Scientist: The target is a DUF3303 domain-containing protein from a Caldilineaceae bacterium: MKFLIVSKPRGSILQNASPEAIQQGKDMIQQGMDKGIIEAAYGLVSGGSVWVVNVDSNESLATWLRRYKFIYVHDVEVTPITDLNDLLDGYISHRS

The starting antibody Fv, numbered sequentially along each chain, is: VH: QVQLQQSGPGLVKPSQTLSLTCTVAGGSITESLYFWSWIRQPAGKGLEWIGRISYSGYTIYNPSLKSRVTISVDTSKNQFSLRLSSVTAEDTAVYYCARIRFSFDTDTLVIEVWGKGTTVTVSS VL: AIRMTQSPSSLSASVGDRVTITCQASQDIGKYLNWYQQKPGKAPKLLIYVAQTFHTGVPSRFSGSGFGTDFTFTISSLQPEDIATYYCQQSLSPTFTFGQGTKLEIK

Here is the predicted structure of the unmutated complex.
Amino acid sequence: MKFLIVSKPRGSILQNASPEAIQQGKDMIQQGMDKGIIEAAYGLVSGGSVWVVNVDSNESLATWLRRYKFIYVHDVEVTPITDLNDLLDGYISHRS
Amino acid sequence: QVQLQQSGPGLVKPSQTLSLTCTVAGGSITESLYFWSWIRQPAGKGLEWIGRISYSGYTIYNPSLKSRVTISVDTSKNQFSLRLSSVTAEDTAVYYCARIRFSFDTDTLVIEVWGKGTTVTVSS
Amino acid sequence: AIRMTQSPSSLSASVGDRVTITCQASQDIGKYLNWYQQKPGKAPKLLIYVAQTFHTGVPSRFSGSGFGTDFTFTISSLQPEDIATYYCQQSLSPTFTFGQGTKLEIK
């Protein structure tokens, strides 16, 4: 299961984070990439971040979001996504 | 069930590039939470992990081999490949392709599926 | 790199014997240790992961234990089909490393 996650800070918590807390966040991102959970992560120039994540269930997604503290310090939009070509191939087969 | 089908030459001359291909059957190389890996084993010796790739191209290599190794993926062919440059007799081994799986239940990576192996001899 | 040391390097035992193999990591790896069985002329196969969890279809005579740096693999009653080389492998780091293997033979 693949999700697009858009995260925006709730006020100034990240702006006041210590260098050590920021480094811990970077280490957690690297671990998520090494496990295949995080496929891509980008900073938004206007503030916040966008993520492509892979999980095996809704429960795993909820657990991962809590560990990363998305729920506690960010406003998070979660959108299920799929491969665009697979989606378009499905449309072609239905119109044939 | 996923099966891994190996191909490539069994004999390579010193200083040349060893090149092997692994085809994924009964499943898709683009499935999430999997990595595609190469492991080797010299005759009568232990296993040496070479590296891995995700379907999106993210790689991790054994540091001792990193300067000579390239692993690549071709999603259109459902295949991944190993290139090992500047080979010597020390690179003579059985080469296995494998699938690594991440498990949320145990928070761990395992080498779950193995190919049958390809014996590669580096000889003049 | 995390070094894995197995003991013994080879072992000879009779059918029905209890067999114990140890694996030591060069640093604390928590629970992140896997065991593989390689029968002669075959690819390895996963038996146990995260020190003690059975892979699907593994007979109950196999078991694993340990945490941190010291791990044990046990066959409670050796069977003729258990002739193999056994490998431990750490999965704490994405750069996997294996023990040197333990070759098990029947007396």
């Amino acid at each position: 299961m693949k999700f697009l996650i858009v995260s925006k800070p709730r006020g100034s918590i990240l702006q006041n984070a210590s260098p050590e807390a920021i480094q811990q966040g970077k280490d957690m991102i690297q671990q998520g990439m090494d496990k295949g959970i995080i496929e891509a992560a980008y900073g938004l120039v206007s503030g916040g971040s966008v993520w492509v994540v892979n999980v095996d269930s809704n429960e795993s997604l909820a657990t991962w979001l809590r560990r990363y503290k998305f729920i506690y310090v960010h406003d998070v939009e979660v959108t299920p996504i799929t491969d665009l070509n697979d989606l378009l191939d499905g449309y072609i087969s239905h119109r044939s | 069930q996923v099966q891994l089908q190996q191909s490539g030459p069994g004999l390579v001359k010193p200083s040349q590039t060893l090149s092997l291909t692994c085809t994924v059957a009964g499943g898709s190389i683009t499935e999430s939470l999997y990595f595609w890996s190469w492991i080797r084993q010299p005759a009568g010796k232990g296993l040496e992990w070479i590296g891995r790739i995700s379907y999106s191209g993210y790689t991790i290599y054994n540091p001792s081999l990193k300067s000579r190794v390239t692993i690549s993926v071709d999603t259109s062919k459902n295949q991944f490949s190993l290139r090992l440059s500047s080979v010597t007799a020390e690179d003579t081994a059985v080469y296995y392709c494998a699938r690594i799986r991440f498990s949320f239940d145990t928070d761990t990576l395992v080498i779950e599926v193995w190919g049958k192996g390809t014996t590669v001899t580096v000889s003049s | 790199a995390i070094r894995m040391t197995q003991s013994p390097s080879s072992l000879s035992a009779s059918v029905g014997d209890r067999v114990t193999i140890t694996c030591q990591a060069s640093q604390d790896i928590g629970k992140y240790l896997n065991w593989y069985q390689q029968k002669p002329g075959k690819a390895p196969k996963l038996l146990i992961y995260v020190a003690q969890t059975f892979h699907t279809g593994v007979p109950s005579r196999f078991s694993g234990s340990g945490f941190g740096t010291d791990f044990t693999f046990t066959i409670s009653s050796l069977q003729p089909e258990d002739i193999a080389t056994y490998y431990c492998q750490q999965s704490l780091s994405p750069t996997f490393t294996f023990g040197q293997g333990t070759k098990l033979e029947i007396k």

Colleague: Every structure here, and every rise, fall or tie in binding, is a computational estimate rather than a measurement.

Scientist: The first step is VH L33E, in CDR-H1, where the leucine rests against target I37, N54 and V55. Is the variant predicted to bind more weakly or more strongly?

Colleague: Much more weakly, by prediction, with no reliable pose. A charged carboxylate probably substitutes poorly for leucine beside hydrophobic I37 and V55.

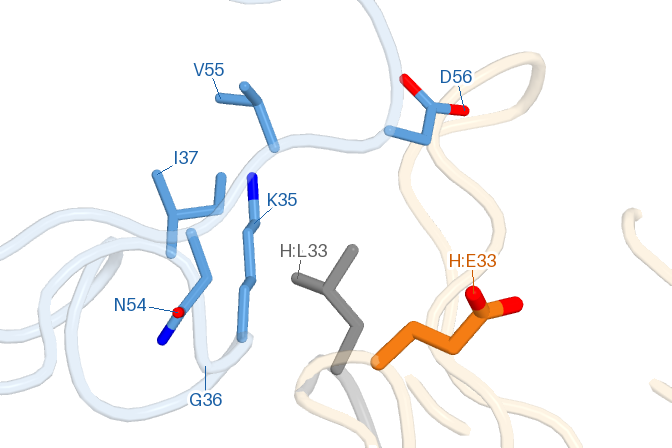
VH L33E overlaid on the earlier pose near target I37, N54 and V55, with the old side chain gray, the new one orange and target residues blue. Here and below, any dashes link polar atoms that lie close in one sampled model; the discussion ignores those that don't recur across predictions.

Scientist: Is VH E31A/L33E/F102Y expected to increase affinity? E31 has no steady contact, and F102, in CDR-H3, lies against target K35 and I37.

Colleague: No; a large decrease is expected, and the pose is uncertain. L33E alone could account for that, so we learn little about its companions.

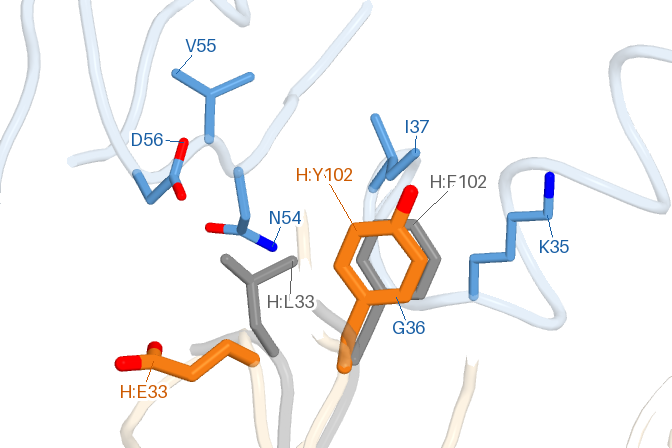
VH F102Y and L33E overlaid on the earlier pose near target K35, I37 and V55.

Scientist: VH L33Y/F35H/Y55K also replaces F35, which touches target K35 and G36, and CDR-H2's Y55, which hydrogen-bonds to target K2 and E39. Gain, loss or no change?

Colleague: A large predicted loss, without a trustworthy pose. Three contacting residues change together, so none can be singled out.

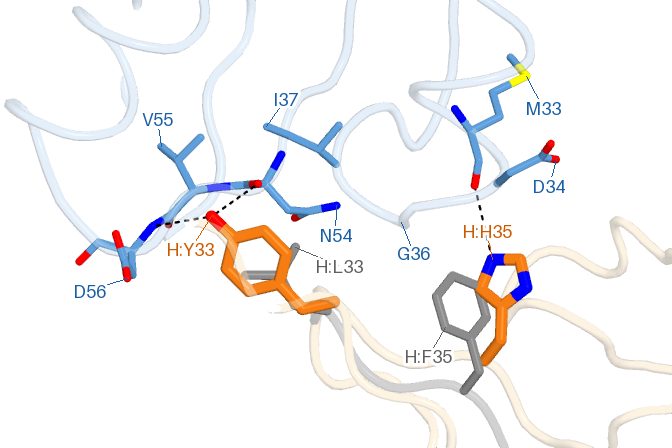
VH L33Y and F35H near target D34, G36, I37 and V55.

Scientist: In VH Y34T/F102Y/F104I, Y34 has no steady contact, while F104 sits against target I37, V55, D56 and S60. Is the predicted binding weaker or stronger?

Colleague: Stronger, most likely, and this becomes the template. I104 nestles against the target helix at S60, T63 and W64, its backbone hydrogen-bonding to R67. Y102 keeps target K35 and also hydrogen-bonds to R67, while T34 stays out of contact. VH S32 and L33 loosen their hold on target N54, but better engagement of the helix may outweigh that.

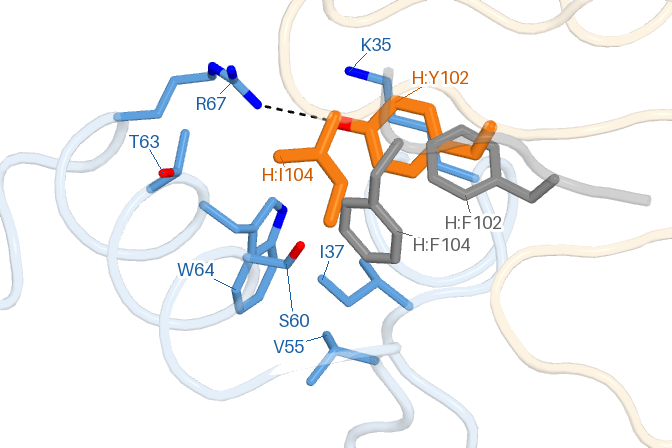
VH F104I and F102Y near target K35, S60, T63, W64 and R67.

Scientist: Is VH L33E/F35T/S56T expected to raise affinity? L33 now touches target I37 and V55, F35 covers target D34, K35 and G36, and S56 has no steady partner.

Colleague: No; little change is expected, and the template stays. E33 hydrogen-bonds to target S60 and the backbones of G36 and D56, though it sits near D56's like charge. T35 only grazes target D34, and T56 meets E39. VH R52 and Y55 each lose a hydrogen bond, and VL P94 leaves target D34, so gains and losses may cancel.

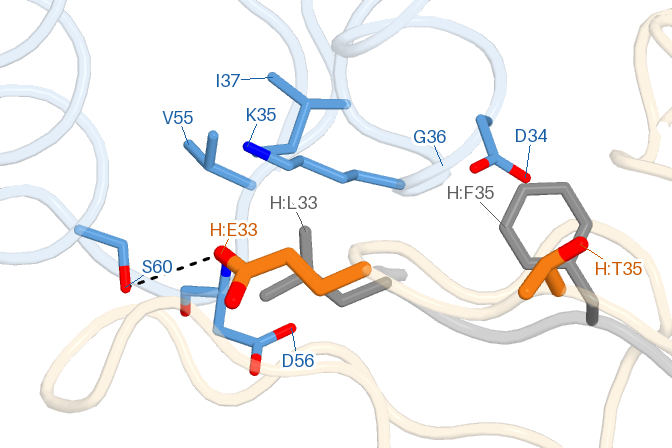
VH L33E and F35T near target D34, G36, D56 and S60.

Scientist: VH S32G/L33E/S56T includes removing a serine that touches target N54 and V55. Gain, loss or no change?

Colleague: A large computed loss. E33 makes the same hydrogen bonds, still near target D56, but misses I37. G32 only skims the surface, and VH I104 loses target S60. Thinner packing may leave the charge repulsion uncompensated.

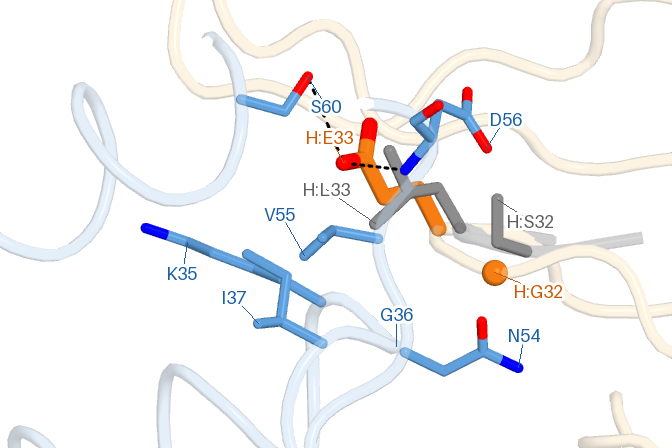
VH L33E and S32G near target I37, N54, V55 and D56.

Scientist: VH L33E/S56T/L109F includes CDR-H3's L109, which just brushes target D34 and K35. Is it predicted to bind more weakly or more strongly than the template?

Colleague: Far more weakly, in the prediction, with no dependable pose. I suspect the glutamate, though it isn't isolated here.

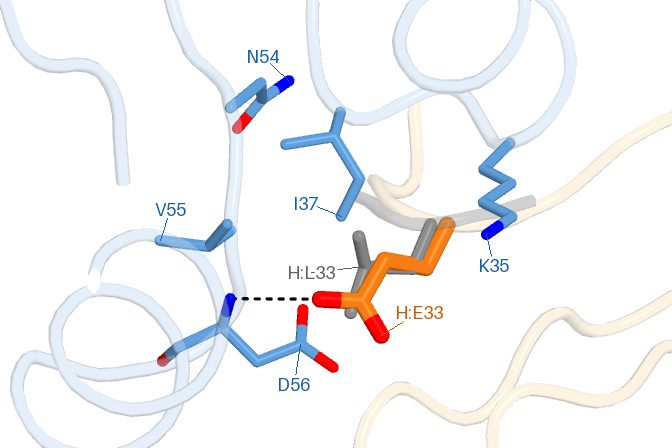
VH L33E near target I37, V55 and D56.

Scientist: Is VH F35W/Y102F/D107Q expected to improve affinity? F35 covers target D34 through G36, Y102 hydrogen-bonds to R67, and D107 forms salt bridges with target K35 and R67.

Colleague: No; a steep decrease is expected, and the pose is unresolved. Removing the charge and the hydroxyl could release those basic residues, or tryptophan could crowd the site.

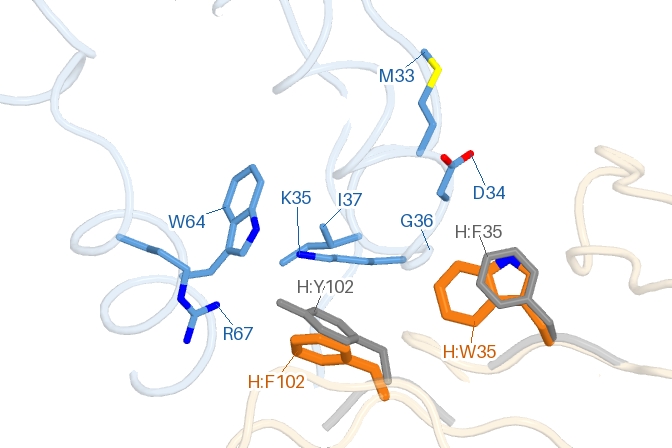
VH F35W and Y102F overlaid on the earlier pose near target D34, K35, G36 and R67.

Scientist: What about VH L33E alone on this template, giving up leucine's contacts with target I37 and V55? Gain, loss or no change?

Colleague: A large predicted loss, with no credible pose. Glutamate here has broken even only when F35T came with it, so its tolerance seems to depend on its neighbors.

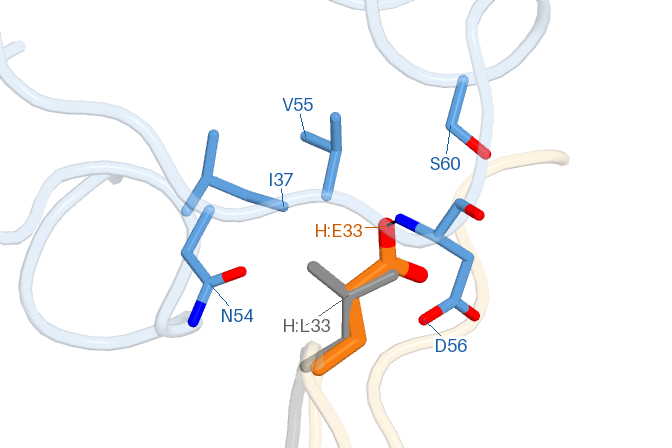
VH L33E near target I37, V55, D56 and S60.

Scientist: And VH L109F alone, replacing that light touch on target D34 and K35: weaker or stronger?

Colleague: Probably neither; the predictions are roughly equal, so L109 stays. The ring leans on target K35, and small contacts shift elsewhere, apparently without net benefit.

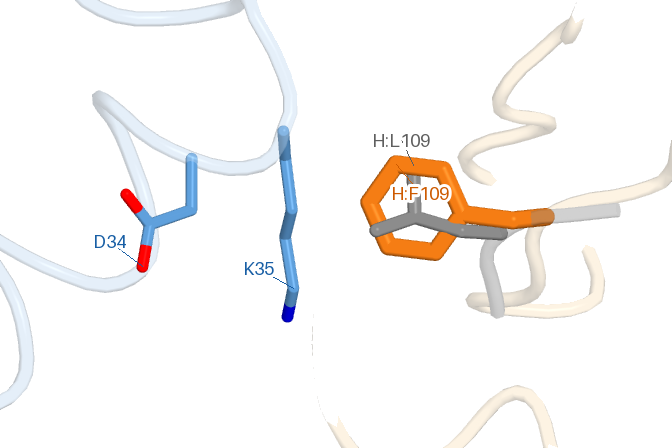
VH L109F beside target D34 and K35.

Scientist: Is VH F35T/S54L/D105E expected to increase affinity? F35 lies over target D34 through G36, S54 has no steady contact, and D105 grazes target T63 and R67.

Colleague: Yes, an increase is expected, and this is the new template. T35 and E105 make only faint contact, but L54 settles onto target G36. VH I60, Y102 and I104 pick up target D34, W64 and I37, respectively. Glycine leaves room for a close approach, so leucine may fill space the ring vacates, though the credit belongs to the set.

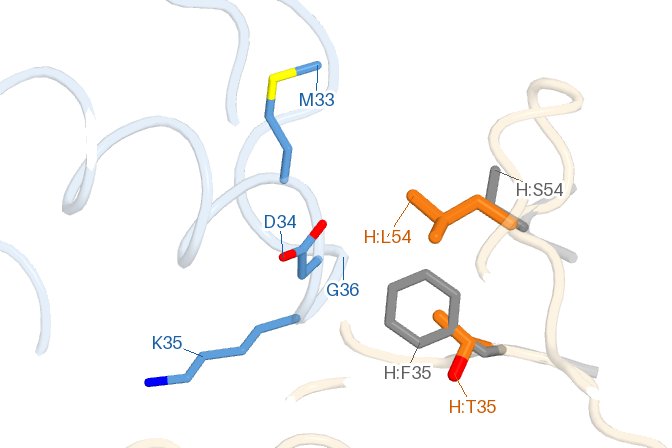
VH F35T and S54L near target D34, K35 and G36.

Scientist: In VH T30S/S32G/S56T, T30 brushes target N54, S32 rests on N54 and V55, and S56 is free. Gain, loss or no change?

Colleague: No real change is predicted, and the template stands. The backbone of S30 hydrogen-bonds to target N54 and T56 meets E39, perhaps offsetting the contact lost with G32.

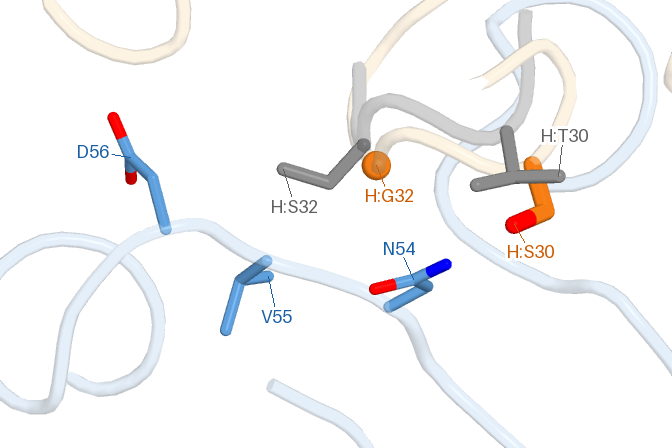
VH S32G and T30S near target N54, V55 and D56.

Scientist: VH S32N/L33Y/I60Y enlarges three residues that between them touch target N54, V55, I37 and D34. Is the modelled binding weaker or stronger?

Colleague: Much weaker, most likely, with no convincing pose. Crowding is plausible. Both variants carrying L33Y fare badly, though neither isolates it.

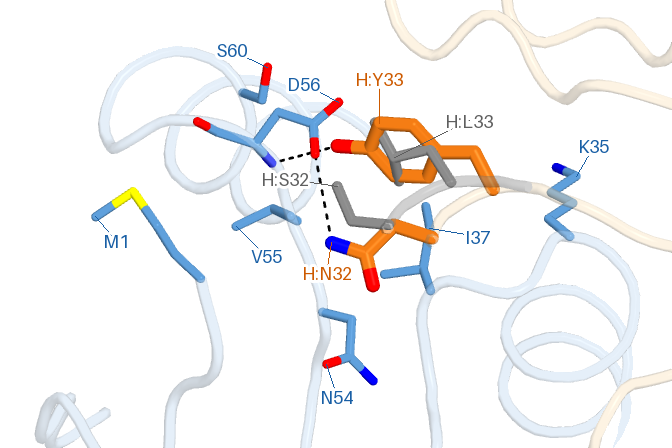
VH L33Y and S32N near target I37, N54 and V55.

Scientist: Is VH S56T alone, at a CDR-H2 position with no steady contact, expected to increase affinity?

Colleague: Yes, an increase is expected, and it joins the template. T56 only grazes target E39, so the contacts don't explain the gain. Its benefit may have been masked by other mutations earlier.

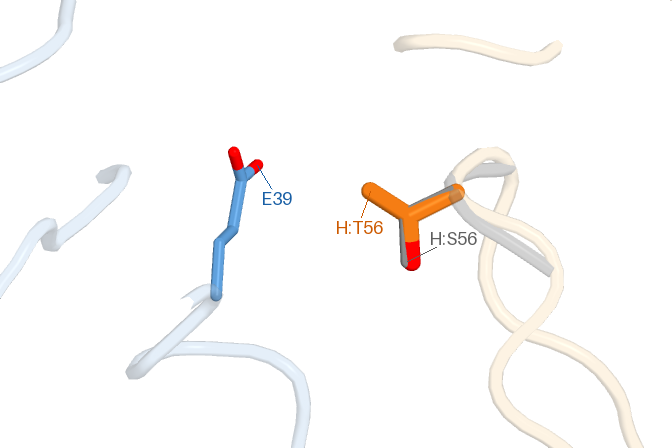
VH S56T beside target E39.

Scientist: In VH R52Y/L54F/I104V, R52 hydrogen-bonds to target D34's backbone, L54 covers G36, and I104 touches target I37, S60, T63 and W64. Gain, loss or no change?

Colleague: A large computed loss. Y52 keeps the hydrogen bond and F54 spreads over target D34 through G36, but V104 loses I37 and W64. VH S32 loses its packing, and Y55 its bond to target K2. The larger rings may displace the loops while valine falls short.

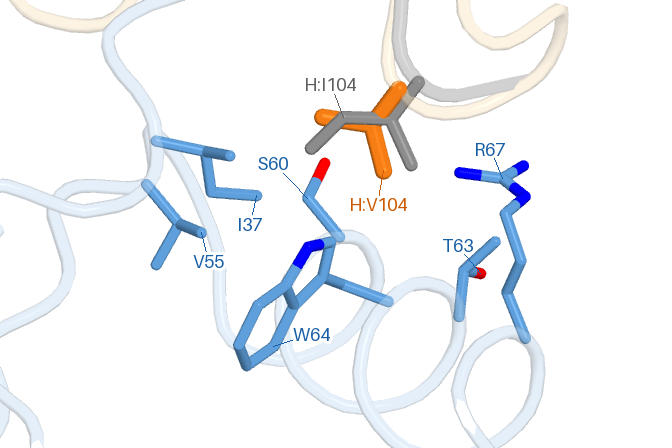
VH I104V near target I37, S60, T63 and W64.

Scientist: Is VH Y55L/Y102F/I104L predicted to bind more weakly or more strongly? Y55 bonds to target K2 and E39, Y102 touches K35, I37 and W64, and I104 spans I37 and the helix.

Colleague: Far more weakly, by prediction. L55 has no steady contact, F102 and L104 both lose target W64, and L104 also loses I37. VH S32 gains hydrogen bonds, apparently too little to compensate.

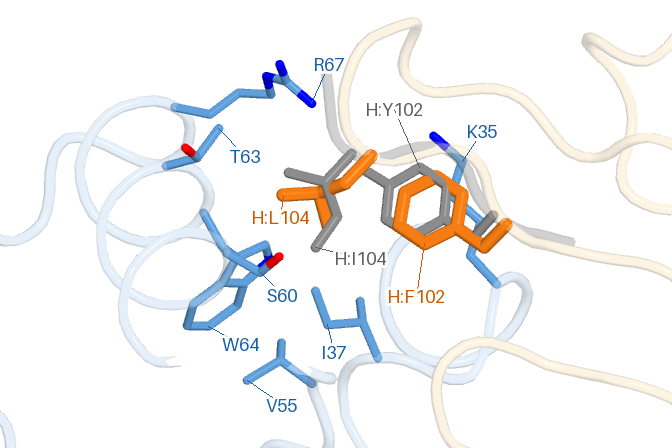
VH I104L and Y102F near target K35, I37, T63 and W64.

Scientist: Which design is best overall?

Colleague: The one carrying VH Y34T/F35T/S54L/S56T/F102Y/F104I/D105E, predicted to bind far better than the start, with a confidently modelled interface: VH: QVQLQQSGPGLVKPSQTLSLTCTVAGGSITESLTTWSWIRQPAGKGLEWIGRILYTGYTIYNPSLKSRVTISVDTSKNQFSLRLSSVTAEDTAVYYCARIRYSIETDTLVIEVWGKGTTVTVSS VL: AIRMTQSPSSLSASVGDRVTITCQASQDIGKYLNWYQQKPGKAPKLLIYVAQTFHTGVPSRFSGSGFGTDFTFTISSLQPEDIATYYCQQSLSPTFTFGQGTKLEIK

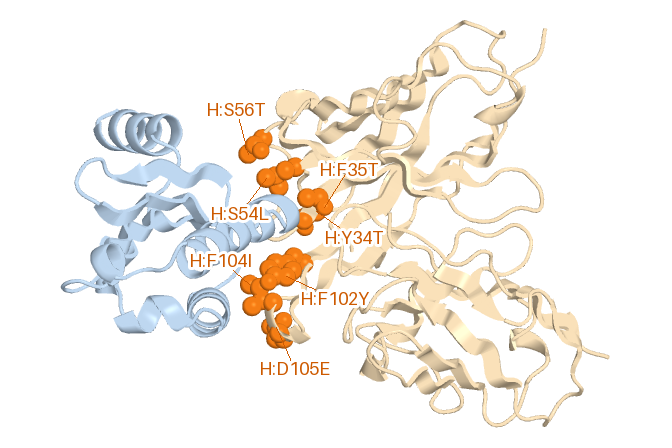
The whole final complex, with the target pale blue, the binder pale orange and side chains that differ from the start as orange spheres.

Scientist: So what does this target want from a binder?

Colleague: The predictions favor well-fitted hydrophobic side chains: VH L33 against target I37 and V55, L54 over G36 with a small T35 nearby, and I104 with Y102 reaching I37 and W64. Around them, they favor polar partners: VH Y55 for target K2 and E39, Y58 for Q30 and D34, R52 for D34's backbone, and acidic D107 for K35. VH I60 and VL P94 also rest on target D34, and threonine is preferred to serine at VH 56.

The clearest thing to avoid is glutamate at VH 33. With less certainty, because they come in combinations, the predictions disfavor bulky rings at VH 33, 52 and 54, valine or leucine at 104, and removing the hydroxyls of Y55 and Y102 or the charge of D107.